Tuning a nanobody against an exoribonuclease SH3-like domain protein

The starting design is a nanobody (VHH) of 125 residues, modelled with all three CDRs against the strands and loops of a 5'-3' exoribonuclease 1 SH3-like domain-containing protein from Actinomycetota. All structures and binding outcomes here are computational estimates, and none has been measured.

Target: MTEHVDKELNVRDRVINLVDLPGVPAGTAGRVILKNGFDWIRYRVLFDTGAVNGTDVGSLNRAQLTLVNKKGLPV

Starting nanobody: QVQLVESGGGSVQAGGSLRLSCAASGQTSNIEELGWFRQAPGKEREGVAALGTRTGNTYYADSVKGRFTVSLDNAKNTVYLQMNSLKPEDTALYYCAAYDPSAGYYYGEYDYNYWGQGTQVTVSA

Here is the predicted structure of the unmutated complex.
Amino acid sequence: MTEHVDKELNVRDRVINLVDLPGVPAGTAGRVILKNGFDWIRYRVLFDTGAVNGTDVGSLNRAQLTLVNKKGLPV
Amino acid sequence: QVQLVESGGGSVQAGGSLRLSCAASGQTSNIEELGWFRQAPGKEREGVAALGTRTGNTYYADSVKGRFTVSLDNAKNTVYLQMNSLKPEDTALYYCAAYDPSAGYYYGEYDYNYWGQGTQVTVSA
Repeated sequence: MTEHVDKELNVRDRVINLVDLPGVPAGTAGRVILKNGFDWIRYRVLFDTGAVNGTDVGSLNRAQLTLVNKKGLPV
Repeated sequence: QVQLVESGGGSVQAGGSLRLSCAASGQTSNIEELGWFRQAPGKEREGVAALGTRTGNTYYADSVKGRFTVSLDNAKNTVYLQMNSLKPEDTALYYCAAYDPSAGYYYGEYDYNYWGQGTQVTVSA
């Protein structure tokens, strides 16, 4: 069963994107840098794409991200 | 800087429809999210719908899901809110808002940094 309620991510959490995002191929590691929780939760992640300052993408939903540990493995 | 101008508000009977527009102008290239908020008299402002301009992700308050649709016309820098099956409780002043991370970047905080003046929507029973 792959269905479950994913736990909210927090700022500083390590993540990998599950889908291609603008400038960020699926499977790229990053860190959550913003969590916007008005009436719905959106995330901004700074991805390690190799660009000088990384690549950040906002307005991400939980389903597009997987929480990982320091070794980049799902937790 | 970014300017947001809403239009399309008005009065309608319950069950009716309205389409709100919000034209964005100025330094719009860094806008990452456009959203619609509303505030009824005596209540706190609440989020209605939002759209990620780069991701295409859409977000809706539970109270409007299935009735409202947010969309974007990139060529016109205009975000729309199609409001169908309107109810009296939808009566409020509706605001357009924009998130520009270069103008107000905050860890863990809500950060819509540009706001329109609002357009009134009134739904009579």

Numbering runs sequentially along each chain, without an antibody scheme. In CDR1, Glu32 and Glu33 form salt bridges with target Arg44 and Arg42, respectively. CDR2 lies along target Pro22, Trp40 and the Ser59 loop, while CDR3 reaches target Asn36 and both arginines. Every mutation is in the nanobody, and each mutant is built on and compared with the reference, the best design so far.

The first mutant combines p.Tyr110Gln and p.Asp111Leu. Tyr110 rests on target Asn36, which Asp111 only grazes. Predicted affinity is essentially unchanged, so the reference stays. Gln110 makes no lasting contact, but Leu111 takes over at Asn36 and binder Tyr105 meets target Leu34, perhaps offsetting the loss.

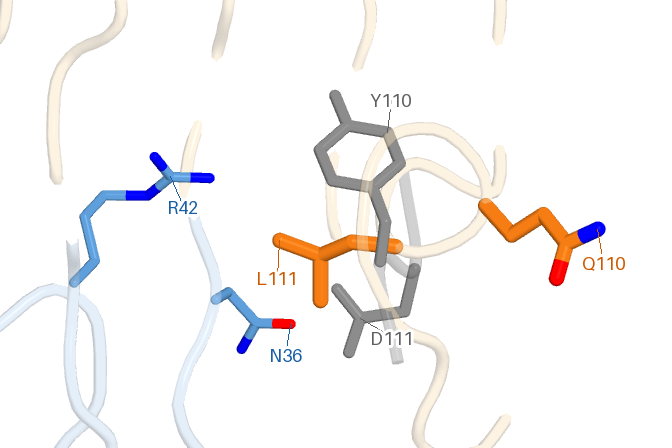
Mutations p.Tyr110Gln and p.Asp111Leu near target Asn36 and Arg42, with old side chains gray, new ones orange and target residues blue. Each close-up shows one of several predicted models, with close polar atoms joined by dashes; the text follows the consensus of the predictions, so the two can differ.

Next, p.Tyr59Leu replaces a CDR2 ring that lies against target Trp40, Arg42 and Asn61 and hydrogen-bonds to the backbone of target Ser59 and Asn61. This is predicted to weaken binding and is dropped. The model finds no reliable pose, possibly because leucine cannot supply the tyrosine's side-chain hydrogen bonding.

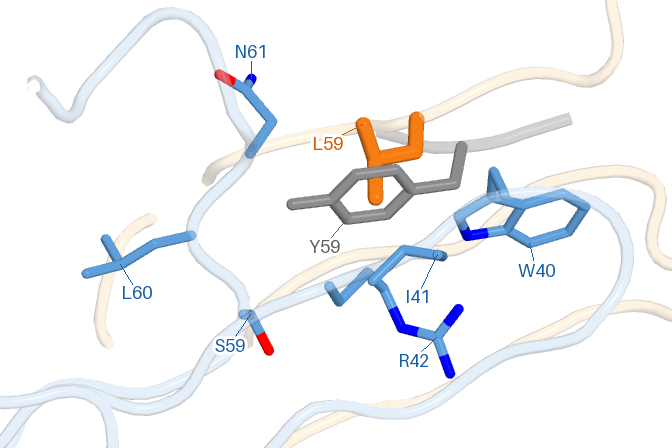
Mutation p.Tyr59Leu beside target Trp40, Arg42, Ser59 and Asn61.

The same p.Tyr59Leu is then paired with p.Gly52Asp, at a glycine that just brushes target Ser59. Predicted affinity increases greatly, and this becomes the reference. The pose shifts: Asp52 forms a salt bridge with target Arg44 and hydrogen-bonds to target Gly58 and Ser59, while Leu59 nestles against target Trp40, Arg42, Ser59 and Asn61. Since the leucine alone scores worse, Asp52 makes the difference, probably by anchoring CDR2 where glycine offered no side chain.

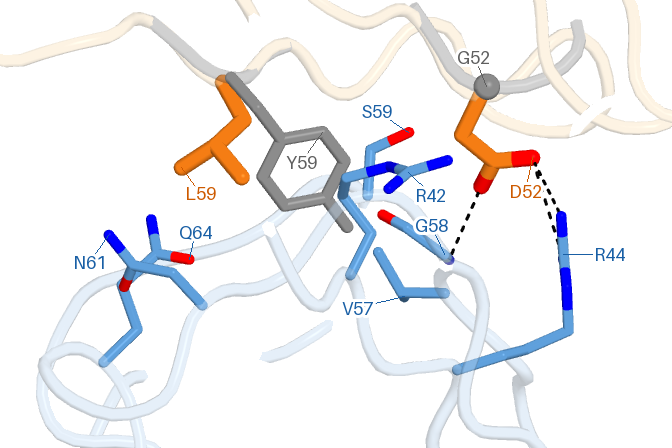
Mutations p.Gly52Asp and p.Tyr59Leu among target Arg42, Arg44, Gly58, Ser59 and Asn61.

Another mutant adds p.Leu59Phe at that packed leucine and p.Glu32Asp, which shortens the acid paired with target Arg44. It is far less likely to bind, by the model, and is discarded with no dependable pose. Lost reach at position 32 or crowding at 59 could be responsible.

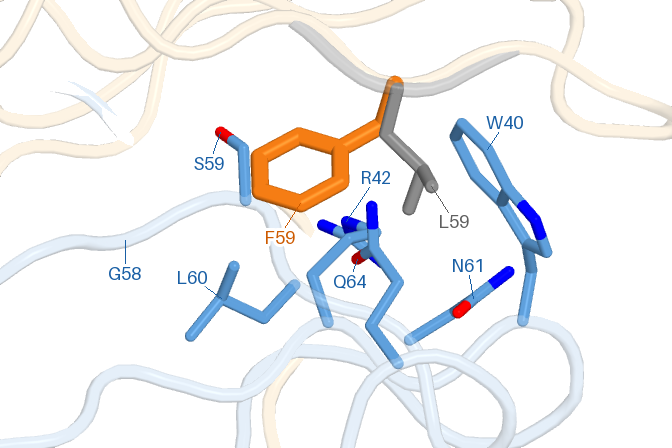
Mutation p.Leu59Phe near target Trp40, Arg42, Ser59 and Asn61.

In CDR3, p.Tyr106His alters a residue with no stable target contact, and p.Glu109Tyr replaces one that pairs with target Lys35 and leans on target Phe38. Together they are predicted to strengthen binding, and both enter the reference. His106 stays off the target, and Tyr109 keeps the Phe38 contact. Aromatic packing may help, but the mutations are not separated, and the salt bridges to Lys35 and from Asp52 to target Arg44 both disappear.

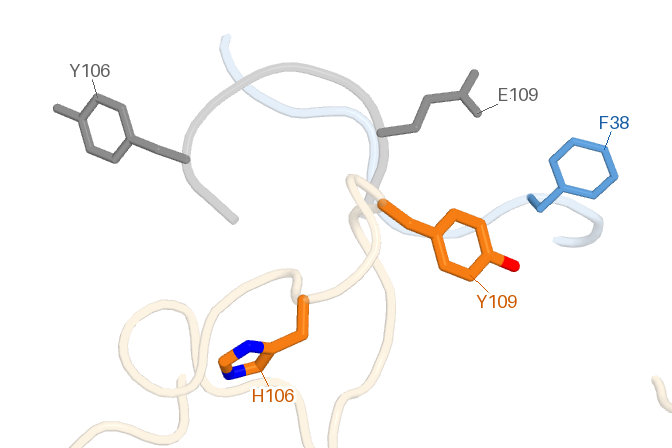
Mutations p.Tyr106His and p.Glu109Tyr, with target Phe38.

Next come p.Tyr109His, at the ring on target Phe38, and p.Glu33Gln, which neutralizes the acid bonded to target Arg42 and Ser59. Predicted affinity decreases sharply, and neither is kept. His109 still reaches Phe38 and adds target Lys35 and Gly37, but Gln33 hardly engages, and binder Asp111 also loses its salt bridge to Arg42. Leaving that arginine without these acids is the likelier cause.

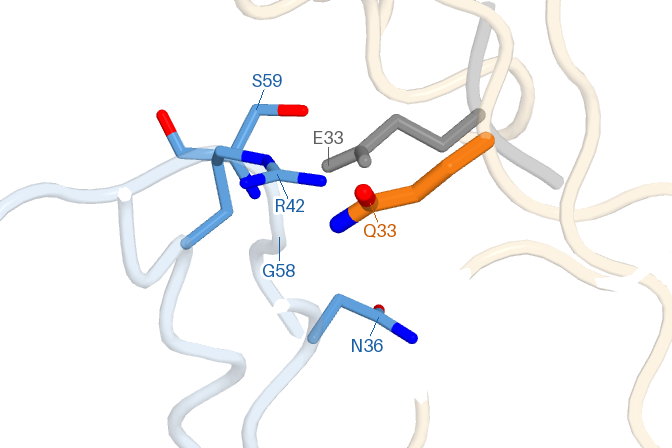
Mutation p.Glu33Gln near target Asn36, Arg42, Gly58 and Ser59.

A further mutant joins p.Glu33Gln with p.Asn57Tyr. Asn57 sits against target Pro22 and Val57 and hydrogen-bonds to the backbone of target Gly58 and Ser59. Binding is predicted to weaken greatly, so the reference stands. No convincing pose emerges; the missing charge is again suspect, though the bulky ring may contribute.

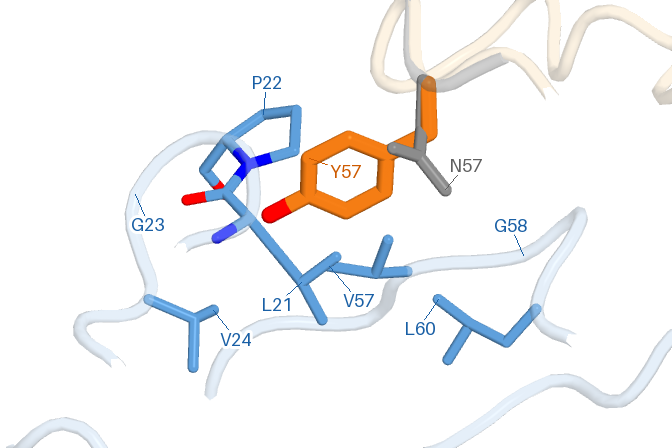
Mutation p.Asn57Tyr near target Pro22, Val57 and Gly58.

That asparagine next undergoes p.Asn57Leu, alongside p.Arg54Pro. Arg54 pairs with target Asp56 but also lies against the like-charged target Arg44. The mutant is less likely to bind, by the model, and is set aside. Leu57 retains only target Pro22, and Pro54 scarcely meets Arg44. The lost polar bonds plausibly outweigh the return of the salt bridge between Asp52 and Arg44.

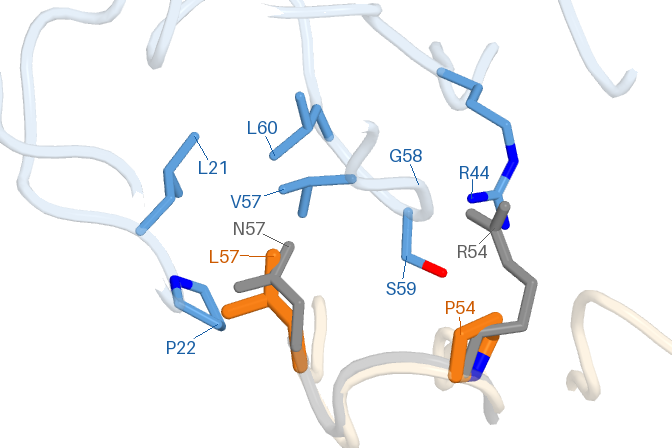
Mutations p.Arg54Pro and p.Asn57Leu near target Pro22, Arg44, Gly58 and Ser59.

On its own, p.Leu59Tyr restores the original residue where leucine now contacts target Trp40, Ser59, Leu60 and Asn61. Predicted affinity decreases steeply, and leucine stays. There is no trustworthy pose. Tyrosine is preferred in the starting design, so the shifted arrangement with Asp52 probably leaves too little room for a ring, which would also fit the phenylalanine mutant.

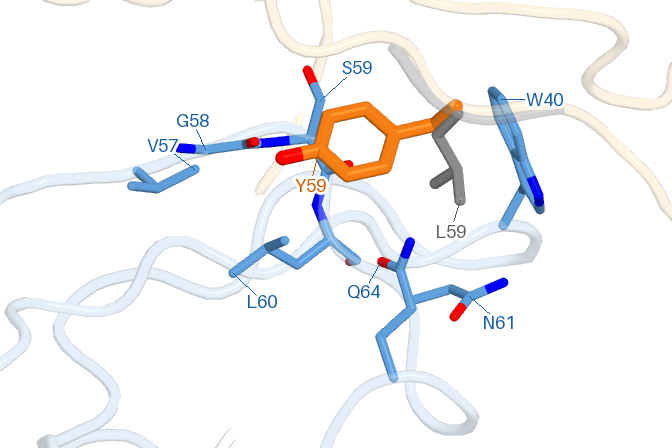
Mutation p.Leu59Tyr beside target Trp40, Ser59, Leu60 and Asn61.

With p.Asp111Glu, the change is to an acid that pairs with target Arg42, rests on target Gly37 and hydrogen-bonds through its backbone to target Asn36. It is predicted to weaken binding and is not retained. Glu111 only skims Asn36 and Gly37, suggesting that the same charge on a longer side chain fits poorly here.

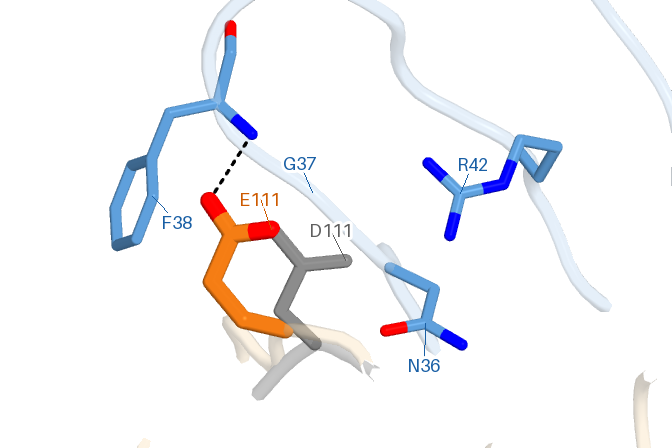
Mutation p.Asp111Glu near target Asn36, Gly37 and Arg42.

The same aspartate is neutralized by p.Asp111Asn, while p.Asn57Asp puts a charge on the residue bonded to the backbone of target Gly58 and Ser59. This mutant is much less likely to bind, by the model, and is rejected. With no credible pose, the cause is uncertain, though Asn111 cannot form a salt bridge and Asp57 lacks a side-chain hydrogen-bond donor.

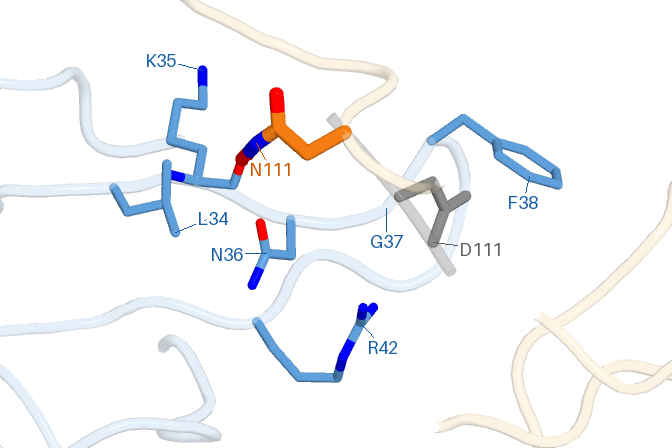
Mutation p.Asp111Asn near target Asn36, Gly37 and Arg42.

Then p.Thr58Ala trims a residue in marginal contact with target Ser59, and p.Tyr99Phe removes the hydroxyl from a ring lying on target Leu34 and Asn36. Predicted affinity holds about level, and the reference is unchanged. Ala58 has no persistent contact, while Phe99 keeps both partners, so the hydroxyl seems dispensable. The salt bridge from Asp111 to target Arg42 also goes, without evident cost.

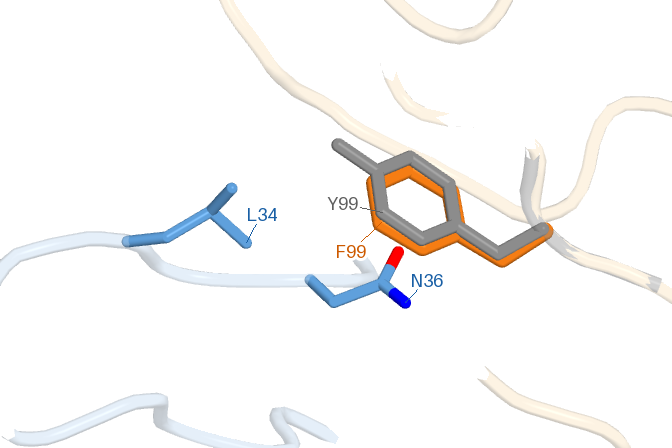
Mutation p.Tyr99Phe against target Leu34 and Asn36.

At the same ring, p.Tyr99Met substitutes a flexible chain. Predicted affinity decreases greatly, so tyrosine remains. Met99 reaches target Asn36 but not Leu34, and binder Asp111 and Tyr112 lose hydrogen bonds to target Asn36 and Arg42. An aromatic ring probably both covers this patch and braces CDR3.

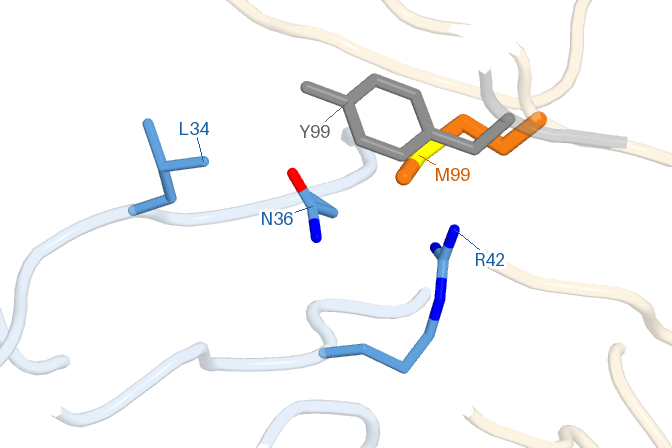
Mutation p.Tyr99Met near target Leu34, Asn36 and Arg42.

Back in CDR2, p.Thr55Ser removes a methyl group from a residue resting on target Pro22 and Val57. It is predicted to strengthen binding and joins the reference. Ser55 keeps both contacts, Asp52 regains its salt bridge with target Arg44, and binder Arg54 stops pressing on that arginine, although Tyr112 loses its hydrogen bond to target Arg42. The smaller residue may let the loop settle with better charge pairing.

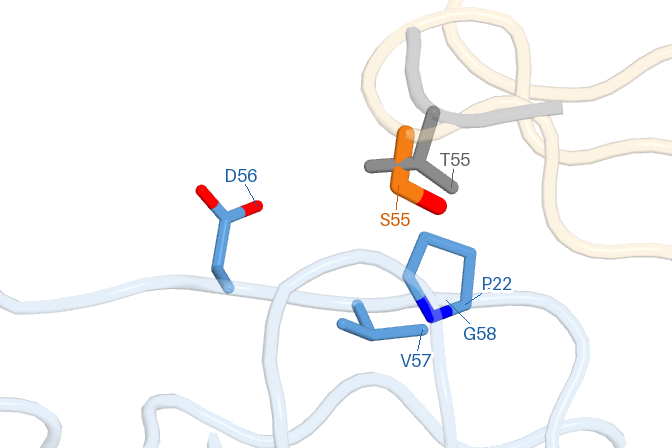
Mutation p.Thr55Ser beside target Pro22 and Val57.

Another pair is p.Leu51Phe, at a residue grazing target Ser59, and p.Tyr112Ser, at a ring lying on target Arg42. The mutant is about as likely to bind, by the model, and is not adopted. Phe51 remains peripheral and Ser112 makes only faint contact. Binder Tyr109 and Tyr110 also lose packing, and the contacts do not explain why this costs so little.

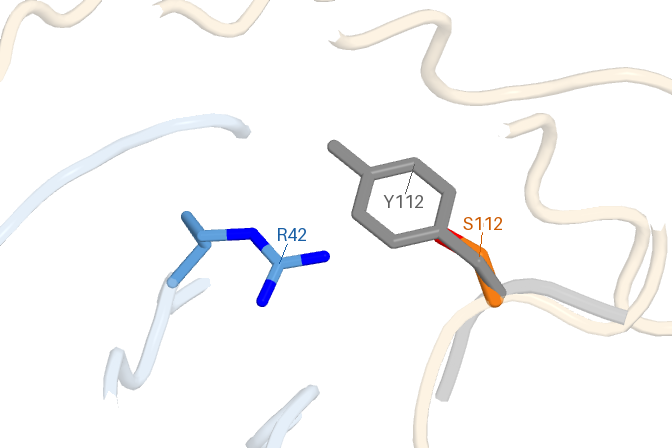
Mutation p.Tyr112Ser near target Arg42.

The mutation p.Asp52Arg reverses the charge that pairs with target Arg44, and comes with p.Gly56Pro at a glycine just touching target Pro22. Binding is predicted to weaken severely, and both are discarded. The model cannot place the nanobody reliably. Repulsion from Arg44 is a likely cause, but proline may also distort CDR2.

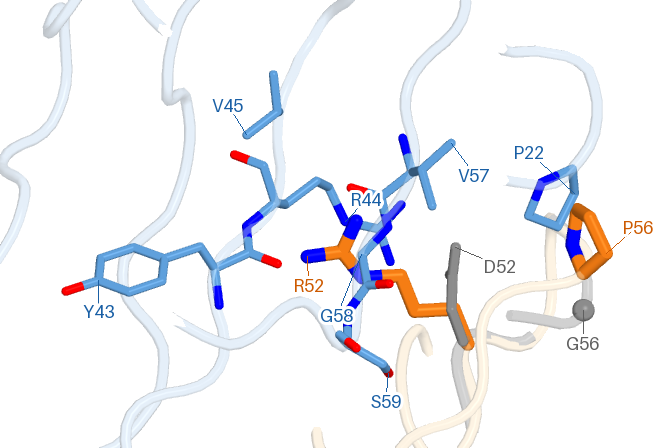
Mutations p.Asp52Arg and p.Gly56Pro near target Pro22, Arg44, Gly58 and Ser59.

The best design overall carries p.Gly52Asp, p.Thr55Ser, p.Tyr59Leu, p.Tyr106His and p.Glu109Tyr. Its interface is modelled with confidence, and its predicted affinity is far above that of the start.

Final nanobody: QVQLVESGGGSVQAGGSLRLSCAASGQTSNIEELGWFRQAPGKEREGVAALDTRSGNTLYADSVKGRFTVSLDNAKNTVYLQMNSLKPEDTALYYCAAYDPSAGYHYGYYDYNYWGQGTQVTVSA

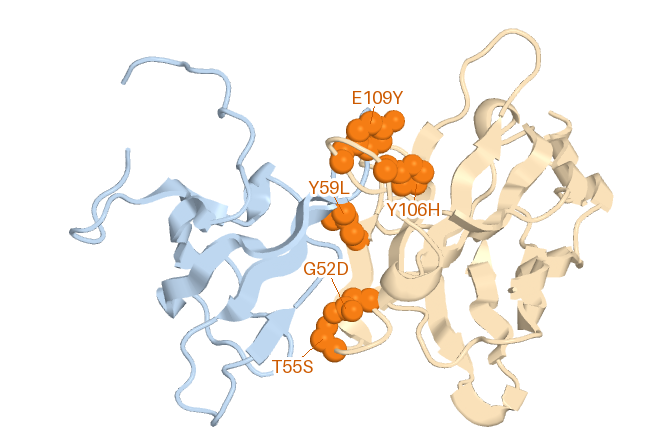
The final complex, with the target pale blue, the nanobody pale orange and side chains that differ from the start as orange spheres.

For this target, the predictions favor acids facing its arginines: binder Glu32 and Asp52 at Arg44, and binder Glu33 and the short Asp111 at Arg42. In CDR2 they favor a small serine at 55 against target Pro22 and Val57, an asparagine at 57 to bond with the target backbone, and, once Asp52 is present, leucine at 59 against target Trp40. In CDR3 they favor an aromatic ring at 99 over target Leu34 and Asn36 and, less certainly, tyrosine at 109 against target Phe38. They disfavor a flexible chain at 99, a longer acid at 111 and a ring at 59 alongside Asp52. On the evidence of paired mutations only, they also argue against neutralizing Glu33, reversing the charge of Asp52 or replacing Asn57.